# Nanobody substitutions against a cyclin-dependent kinases regulatory subunit

The target is the cyclin-dependent kinases regulatory subunit from Mesangiospermae.

Target sequence: MGQIQYSEKYFDDTYEYRHVVLPPDVAKLLPKNRLLSENEWRAIGVQQSRGWVHYAIHRPEPHIMLFRRPLNYQQQQENQAQQAMLAK

Starting nanobody (VHH), numbered sequentially along the chain: DVQLVESGGGLVQPGGSLRLSCAASGFTSSILVMGWFRQAPGKEREFIGSIFVADGRTFYAVSEKGRFTISRDNSKNTLYLQMNSLRPEDTAVYYCAAWRFSLTSVYEYWGQGTLVTVSS

Here is the predicted structure of the unmutated complex.
Amino acid sequence: MGQIQYSEKYFDDTYEYRHVVLPPDVAKLLPKNRLLSENEWRAIGVQQSRGWVHYAIHRPEPHIMLFRRPLNYQQQQENQAQQAMLAK
Amino acid sequence: DVQLVESGGGLVQPGGSLRLSCAASGFTSSILVMGWFRQAPGKEREFIGSIFVADGRTFYAVSEKGRFTISRDNSKNTLYLQMNSLRPEDTAVYYCAAWRFSLTSVYEYWGQGTLVTVSS
């Protein structure tokens, strides 16, 4: 039984990126042309911190899931938490 | 279609244990994965863990640190969450979820939730 493999991160000016390689026994059970929500990809065993979005399907190898997250994700979470406290 | 009903929630003291149940009914034969989530007041819903129905393979959020165990009774279509060494921060509404995957779609089902309060 294969394990889920996680790539190193790579970056552009806006996002950090990662891809995740699913084992074949899991990949064949998933829809080919549908992005998964956080709840869905956690349910099938993908483990990573919050904020990652399954944003694209790698058509040549659909068992590879493409993820990205804004570069300033940590700062955005801090700002939202502070705003929630002030609105109280 | 598919209905999920949680039970077993209640008030428990810190350090205690509790076992939650989730009874599944309806068209349950095509469910691939079931799982547990929780939502504490003022927080986002949090993944606890999941189980693949066909082979019993389980996955757990790293934050649970081995205190929670997921199991399933195939003969009764019932999912369980055994919670040990409970702490006040475990206070939340606990939700059962199920997923059916097809070649084109994902179907997602949720129970109503059961409240767990950990307090002295």

Every structure and binding outcome described here is a computational prediction, not a measurement.

## Step 1: Phe101Arg

The predicted affinity conferred by Phe101Arg trails that of the starting design by a wide margin. Phe101, in the binder's CDR3, rests against target Leu30, Pro31 and Ile44, whereas the arginine variant cannot be placed reliably on the target. This nonpolar patch probably makes a poor home for a charged side chain. The starting design remains the incumbent, the best design so far.

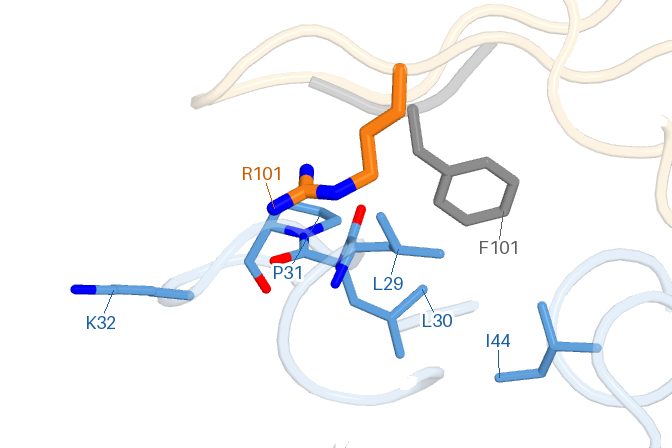
Phe101Arg laid onto the earlier design's pose, with the old side chain in gray, the new one in orange and target residues, including Leu30, Pro31 and Ile44, in blue. Dashes in these pictures mark polar contacts in a single prediction; a bond that most other predictions lack is treated as absent in the text.

## Step 2: Ser50Trp

Modeling suggests that, with Ser50Trp, the binder loses much of its affinity. Ser50 in CDR2 sits against target Ala43 and hydrogen bonds to its backbone. The variant has no dependable bound structure, plausibly because tryptophan is too large for the spot and cannot reproduce that bond.

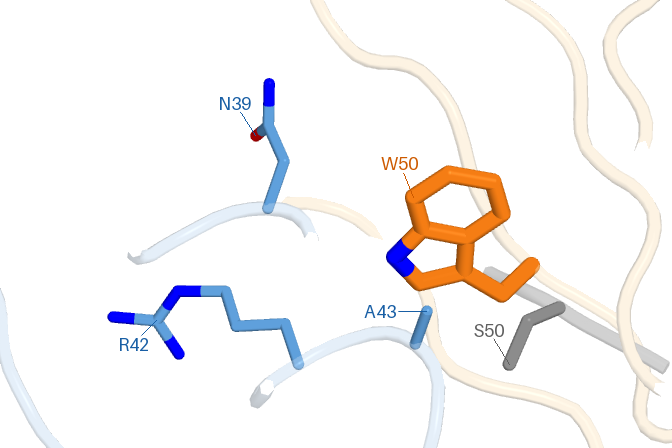
Ser50Trp beside target Asn39, Arg42 and Ala43.

## Step 3: Glu108His

When you put Glu108His into the binder, predicted affinity falls sharply. Glu108 in CDR3 lies near target Glu40, so removing its negative charge might be expected to relieve repulsion. Yet the variant's placement becomes uncertain, a result the starting contacts do not explain.

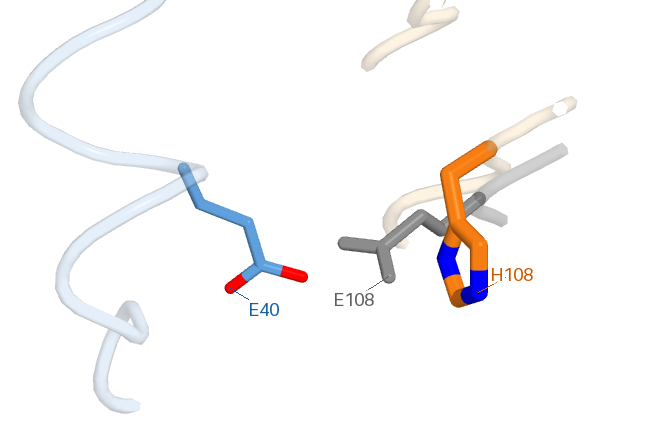
Glu108His beside target Glu40.

## Step 4: Trp99Glu

In the Trp99Glu variant, the binder's modeled hold on the target is far weaker. Trp99 in CDR3 leans on target Ala43, and with glutamate no clear binding arrangement emerges. The likely costs are the loss of an aromatic surface and the arrival of a negative charge near target Glu40.

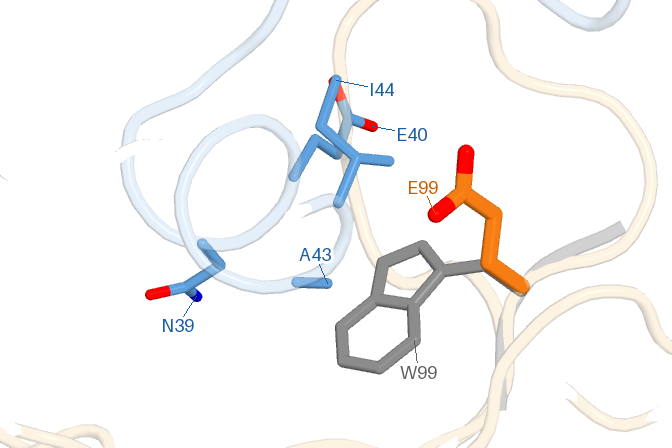
Trp99Glu laid onto the earlier design's pose, with target Asn39, Glu40, Ala43 and Ile44.

## Step 5: Ser102Trp

For the binder carrying Ser102Trp, the computed association is strongly disfavored relative to the incumbent. Ser102 in CDR3 only grazes target Leu29, Leu30 and Pro31, and the variant yields no trustworthy complex. With so little direct contact to lose, the cause may be that a bulky ring disturbs the loop next to the binder's Phe101.

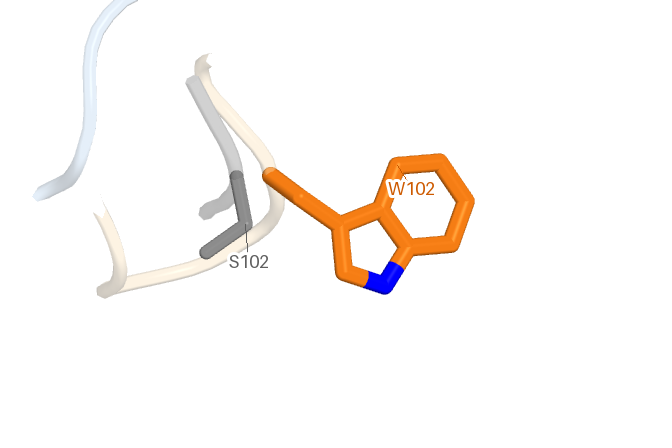
Ser102Trp, with no target residue close enough to be drawn.

## Step 6: Phe52Leu

The predicted affinity conferred by Phe52Leu trails that of the incumbent. Phe52 in CDR2 lies against target Ile44, while the leucine variant cannot be positioned with confidence. Both residues are hydrophobic, which suggests that the ring's size or flat shape matters too.

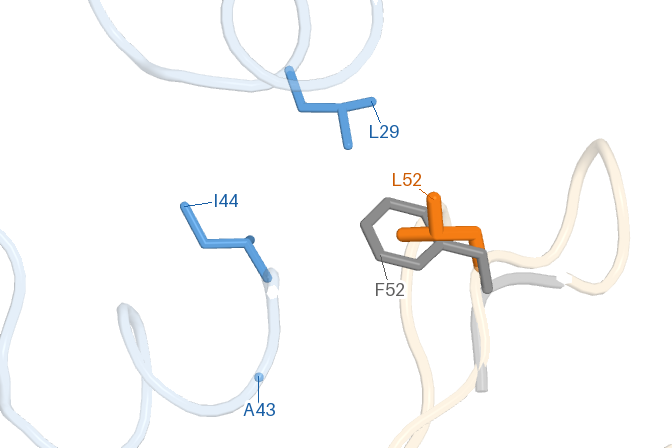
Phe52Leu beside target Leu29, Ala43 and Ile44.

## Step 7: Leu32Thr + Ser102Thr

Modeling suggests that, with Leu32Thr + Ser102Thr, the binder gains affinity. In CDR1, Leu32 presses on target Leu29, which the smaller Thr32 only brushes. In CDR3, Thr102 keeps serine's faint contact with target Leu29, Leu30 and Pro31.

The binder's Phe52 now reaches target Leu29, so a shorter residue at position 32 may let the ring settle there. Neither substitution is tested alone, and the gain cannot be assigned to either. Both carry forward in the new incumbent.

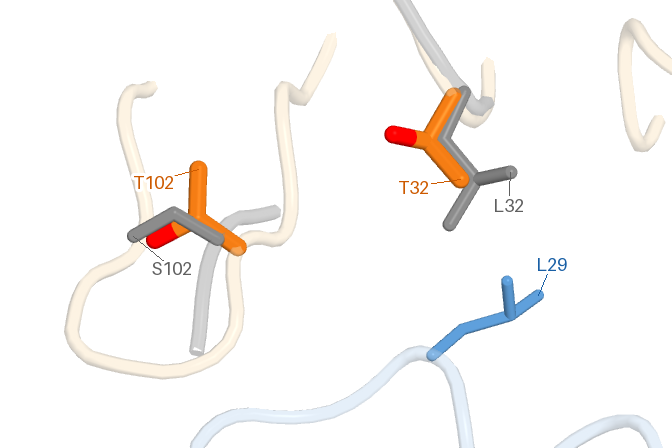
Leu32Thr + Ser102Thr with target Leu29.

## Step 8: Phe101Leu

When you put Phe101Leu into the binder, predicted affinity falls. The incumbent's Phe101 touches target Leu30 and Ile44, and leucine trades these for Leu29. The smaller side chain suits the nonpolar surface chemically but seems unable to span it, so Phe101 stays.

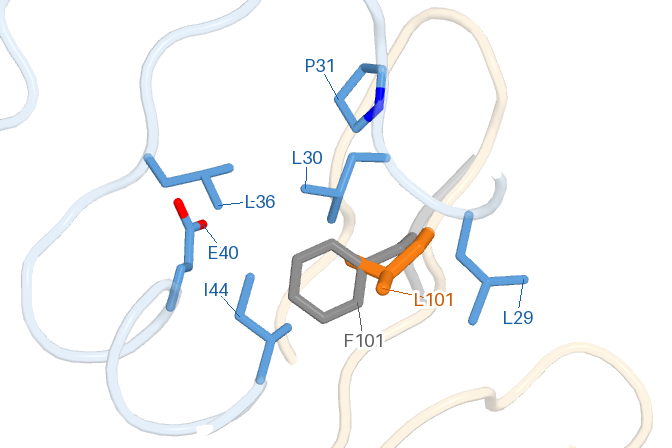
Phe101Leu among target residues including Leu29, Leu30 and Ile44.

## Step 9: Trp99Phe

In the Trp99Phe variant, the binder's modeled hold on the target is far stronger. Phe99 keeps tryptophan's contacts with target Asn39 and Ala43 and adds Glu40. Nearby, the binder's Phe101 leaves target Leu30 for Leu29 and Leu36, and framework Glu44 comes to rest against target Arg50.

A smaller ring appears to let CDR3 seat better on the target helix while preserving the aromatic surface that glutamate removes in step 4. This variant becomes the incumbent.

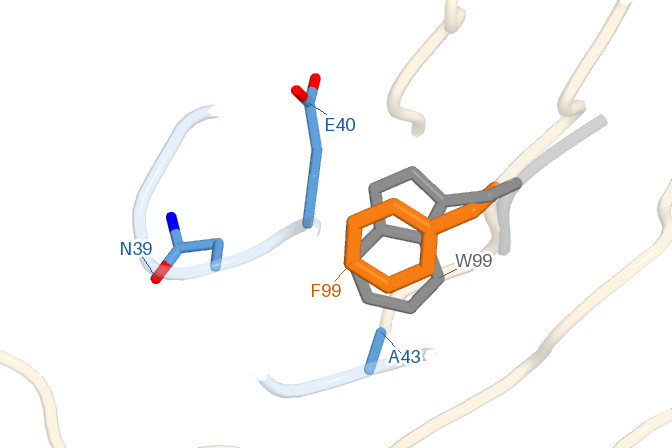
Trp99Phe beside target Asn39, Glu40 and Ala43.

## Step 10: Phe101Leu + Glu108His

For the binder carrying Phe101Leu + Glu108His, the computed association is strongly disfavored relative to the incumbent. Leu101 keeps target Leu29 and picks up Leu30, but gives up Leu36 and Ile44. His108 still lies against target Glu40 and now hydrogen bonds to it, while glutamate's hydrogen bond to target Ser37 disappears.

Elsewhere, binder Thr32 closes on target Leu29, but Glu44 loses its packing against target Arg50, Phe99 its contact with target Asn39, and Val106 its backbone hydrogen bond to target Arg34. The new bond apparently cannot offset this wider loosening. Each substitution also fares poorly alone in an earlier design, so both may contribute.

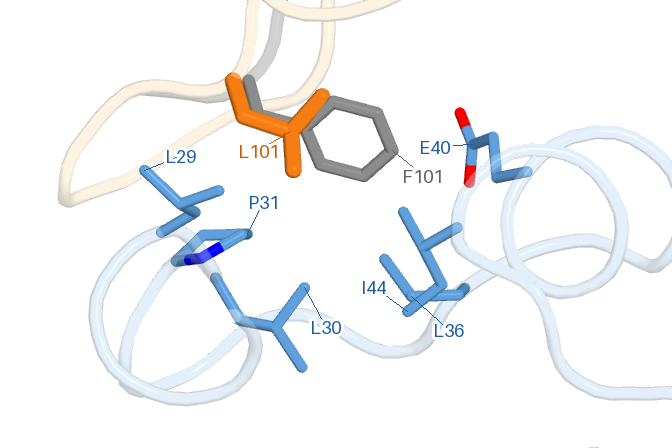
The Phe101Leu substitution among target residues including Leu29, Leu30, Leu36 and Ile44.

## Step 11: Asp55Gly

The predicted affinity conferred by Asp55Gly exceeds that of the incumbent. Neither residue at this CDR2 position makes lasting contact with the target, but the binder's Phe59 gains a contact with target Ile4. The effect is presumably indirect: glycine may ease a turn in the loop, or removing the charge may help. Gly55 carries forward in the new incumbent.

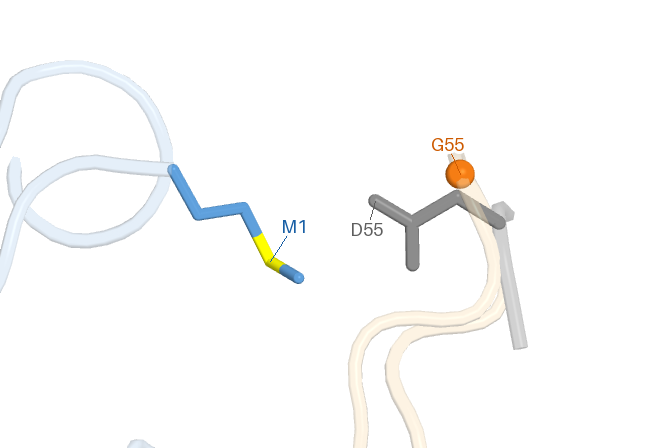
Asp55Gly with target Met1.

## Step 12: Phe101Trp

Modeling suggests that, with Phe101Trp, the binder suffers a large loss of affinity. Trp101 retains target Leu29 and Ile44 but exchanges Leu36 for Pro31. Binder Thr32 gains contact with target Leu29, while Val106 loses its backbone hydrogen bond to target Arg34. The larger ring probably cannot sit as phenylalanine does and shifts the neighboring part of CDR3.

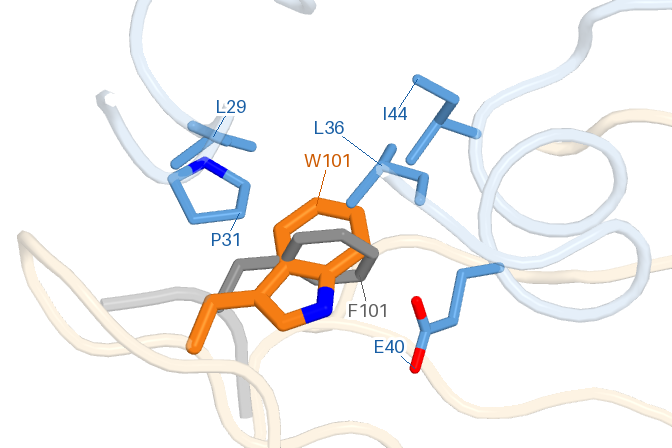
Phe101Trp among target Leu29, Pro31, Leu36, Glu40 and Ile44.

## Step 13: Val33Ser + Phe52Thr

When you put Val33Ser + Phe52Thr into the binder, predicted affinity falls steeply. In CDR1, Ser33 replaces valine's nonpolar contact on target Ala43 with a hydrogen bond to its backbone. In CDR2, Phe52 covers target Val26, Leu29 and Ile44, whereas Thr52 scarcely reaches Leu29. Binder Phe47 and Phe59 also lose touch with target Ala43 and Ile4, respectively.

Uncovering the hydrophobic patch is a likely cost, consistent with step 6, though the share due to each substitution is unknown.

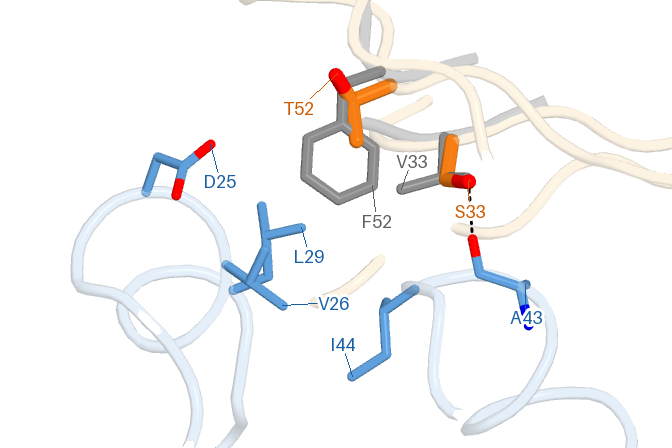
Val33Ser + Phe52Thr with target residues including Val26, Leu29, Ala43 and Ile44.

## Step 14: Leu103Arg

In the Leu103Arg variant, the binder's modeled hold on the target is essentially unchanged. This CDR3 position forms a backbone-to-backbone hydrogen bond with target Lys32 whichever side chain it carries, which may explain the tolerance. Arginine brings a positive charge close to that lysine without an evident net penalty. The incumbent keeps Leu103.

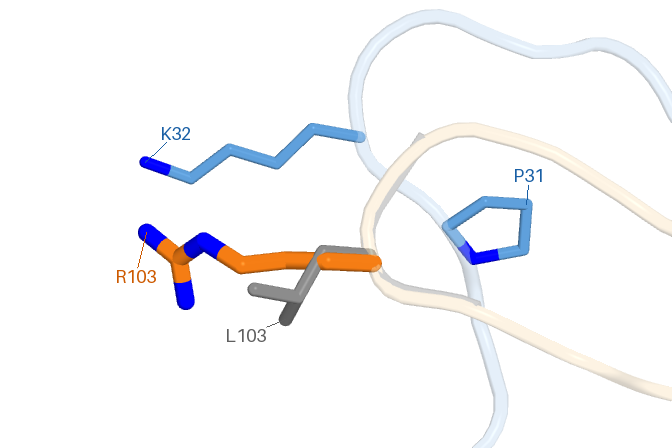
Leu103Arg beside target Pro31 and Lys32.

## Step 15: Ser105Met

For the binder carrying Ser105Met, the computed association is about on par with the incumbent. Ser105 in CDR3 skims target Pro31 and Arg34, and methionine makes only a glancing contact with Pro31. The longer side chain seems to find nothing useful at this edge of the interface, and Ser105 stays.

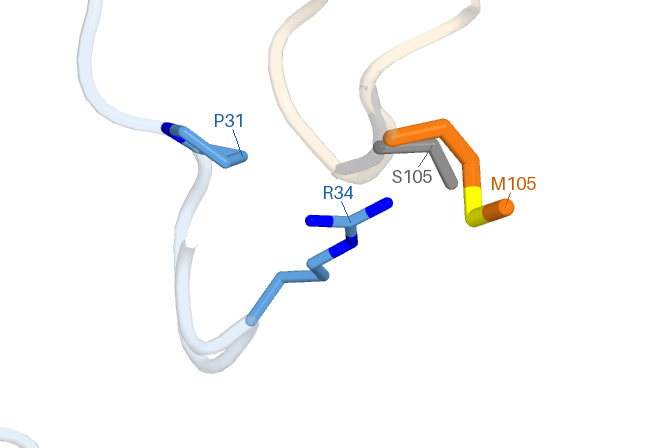
Ser105Met beside target Pro31 and Arg34.

## Step 16: Phe101Met + Thr102Tyr

The predicted affinity conferred by Phe101Met + Thr102Tyr trails that of the incumbent. Met101 holds on to target Ile44 and adds Pro31, but loses Leu29 and Leu36. Tyr102 gives up threonine's light contacts and makes no stable ones of its own. Flexible methionine may fill the patch less well than a rigid ring, and bulk at position 102 may be unwelcome, but this pair does not separate the two effects.

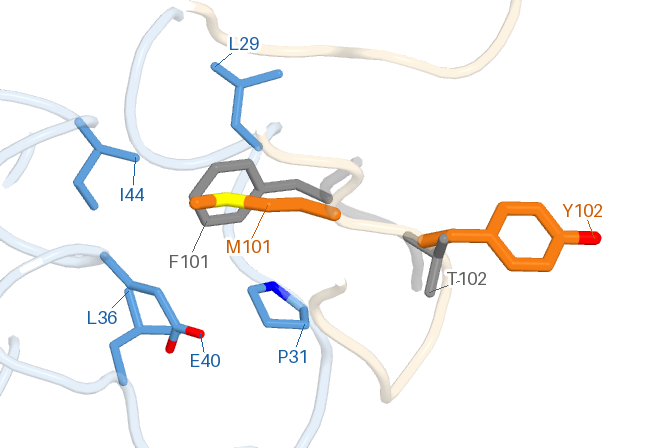
Phe101Met + Thr102Tyr with target residues including Leu29, Pro31, Leu36 and Ile44.

## Step 17: Val106Gly

Modeling suggests that, with Val106Gly, the binder loses affinity. Val106 in CDR3 nestles against target Pro31, Arg34 and Glu40, and its backbone hydrogen bonds to Arg34. Glycine loses that bond and keeps only marginal contact with Arg34 and Glu40. The binder's Phe101 also slips from target Leu29 toward Leu30 and Pro31, so valine probably both fills space and steadies the loop.

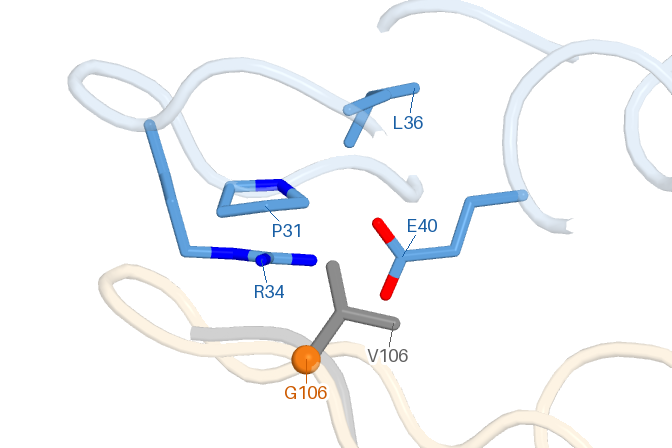
Val106Gly beside target Pro31, Arg34, Leu36 and Glu40.

## The best design

The best design is the incumbent from step 11, which carries Leu32Thr + Asp55Gly + Trp99Phe + Ser102Thr. It is predicted to bind far better than the start, and its interface is modeled with confidence.

Final sequence: DVQLVESGGGLVQPGGSLRLSCAASGFTSSITVMGWFRQAPGKEREFIGSIFVAGGRTFYAVSEKGRFTISRDNSKNTLYLQMNSLRPEDTAVYYCAAFRFTLTSVYEYWGQGTLVTVSS

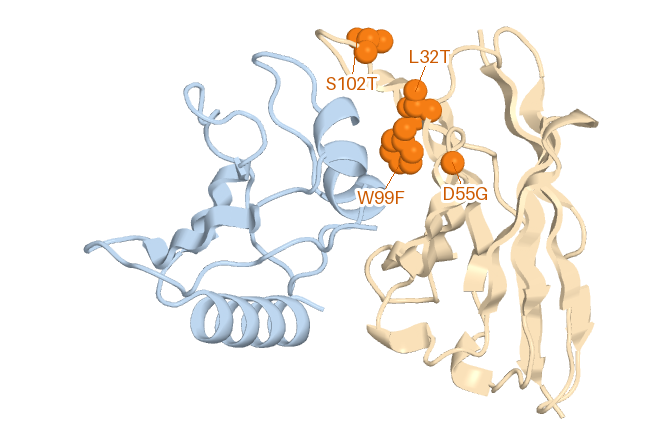
The whole final complex, with the target in pale blue, the binder in pale orange and the side chains that differ from the start as orange spheres.

## What this target wants from a binder

The predictions favor medium-sized aromatic side chains on the target's nonpolar surface. Binder Phe52 covers target Val26, Leu29 and Ile44, Phe101 spans target Leu29, Leu36 and Ile44, and Phe99 lies along the target helix at Asn39, Glu40 and Ala43. Phenylalanine fares best among the residues tried at each position, and its replacement of Trp99 gives the largest predicted gain.

Around this core, the models favor compact residues: Ser50 and Val33 at target Ala43, and Val106 at target Pro31, Arg34 and Glu40. Glu108, which hydrogen bonds to target Ser37, is preferred to histidine despite the nearby negative charge. Gly55 and the Thr32 and Thr102 pair appear to help indirectly.

Other modeled contacts come from positions that are never varied. Binder Phe37, Phe47, Phe59 and Trp110 add aromatic packing, the Tyr60 backbone hydrogen bonds to target Gln47, and Glu44 and Arg57 form salt bridges with target Arg50 and Asp25, respectively.

The predictions argue against glutamate at binder position 99, arginine at 101, tryptophan at 50, 99, 101 or 102, and smaller side chains at 52, 101 or 106. Positions 103 and 105 tolerate the substitutions tried, with no expected gain in affinity.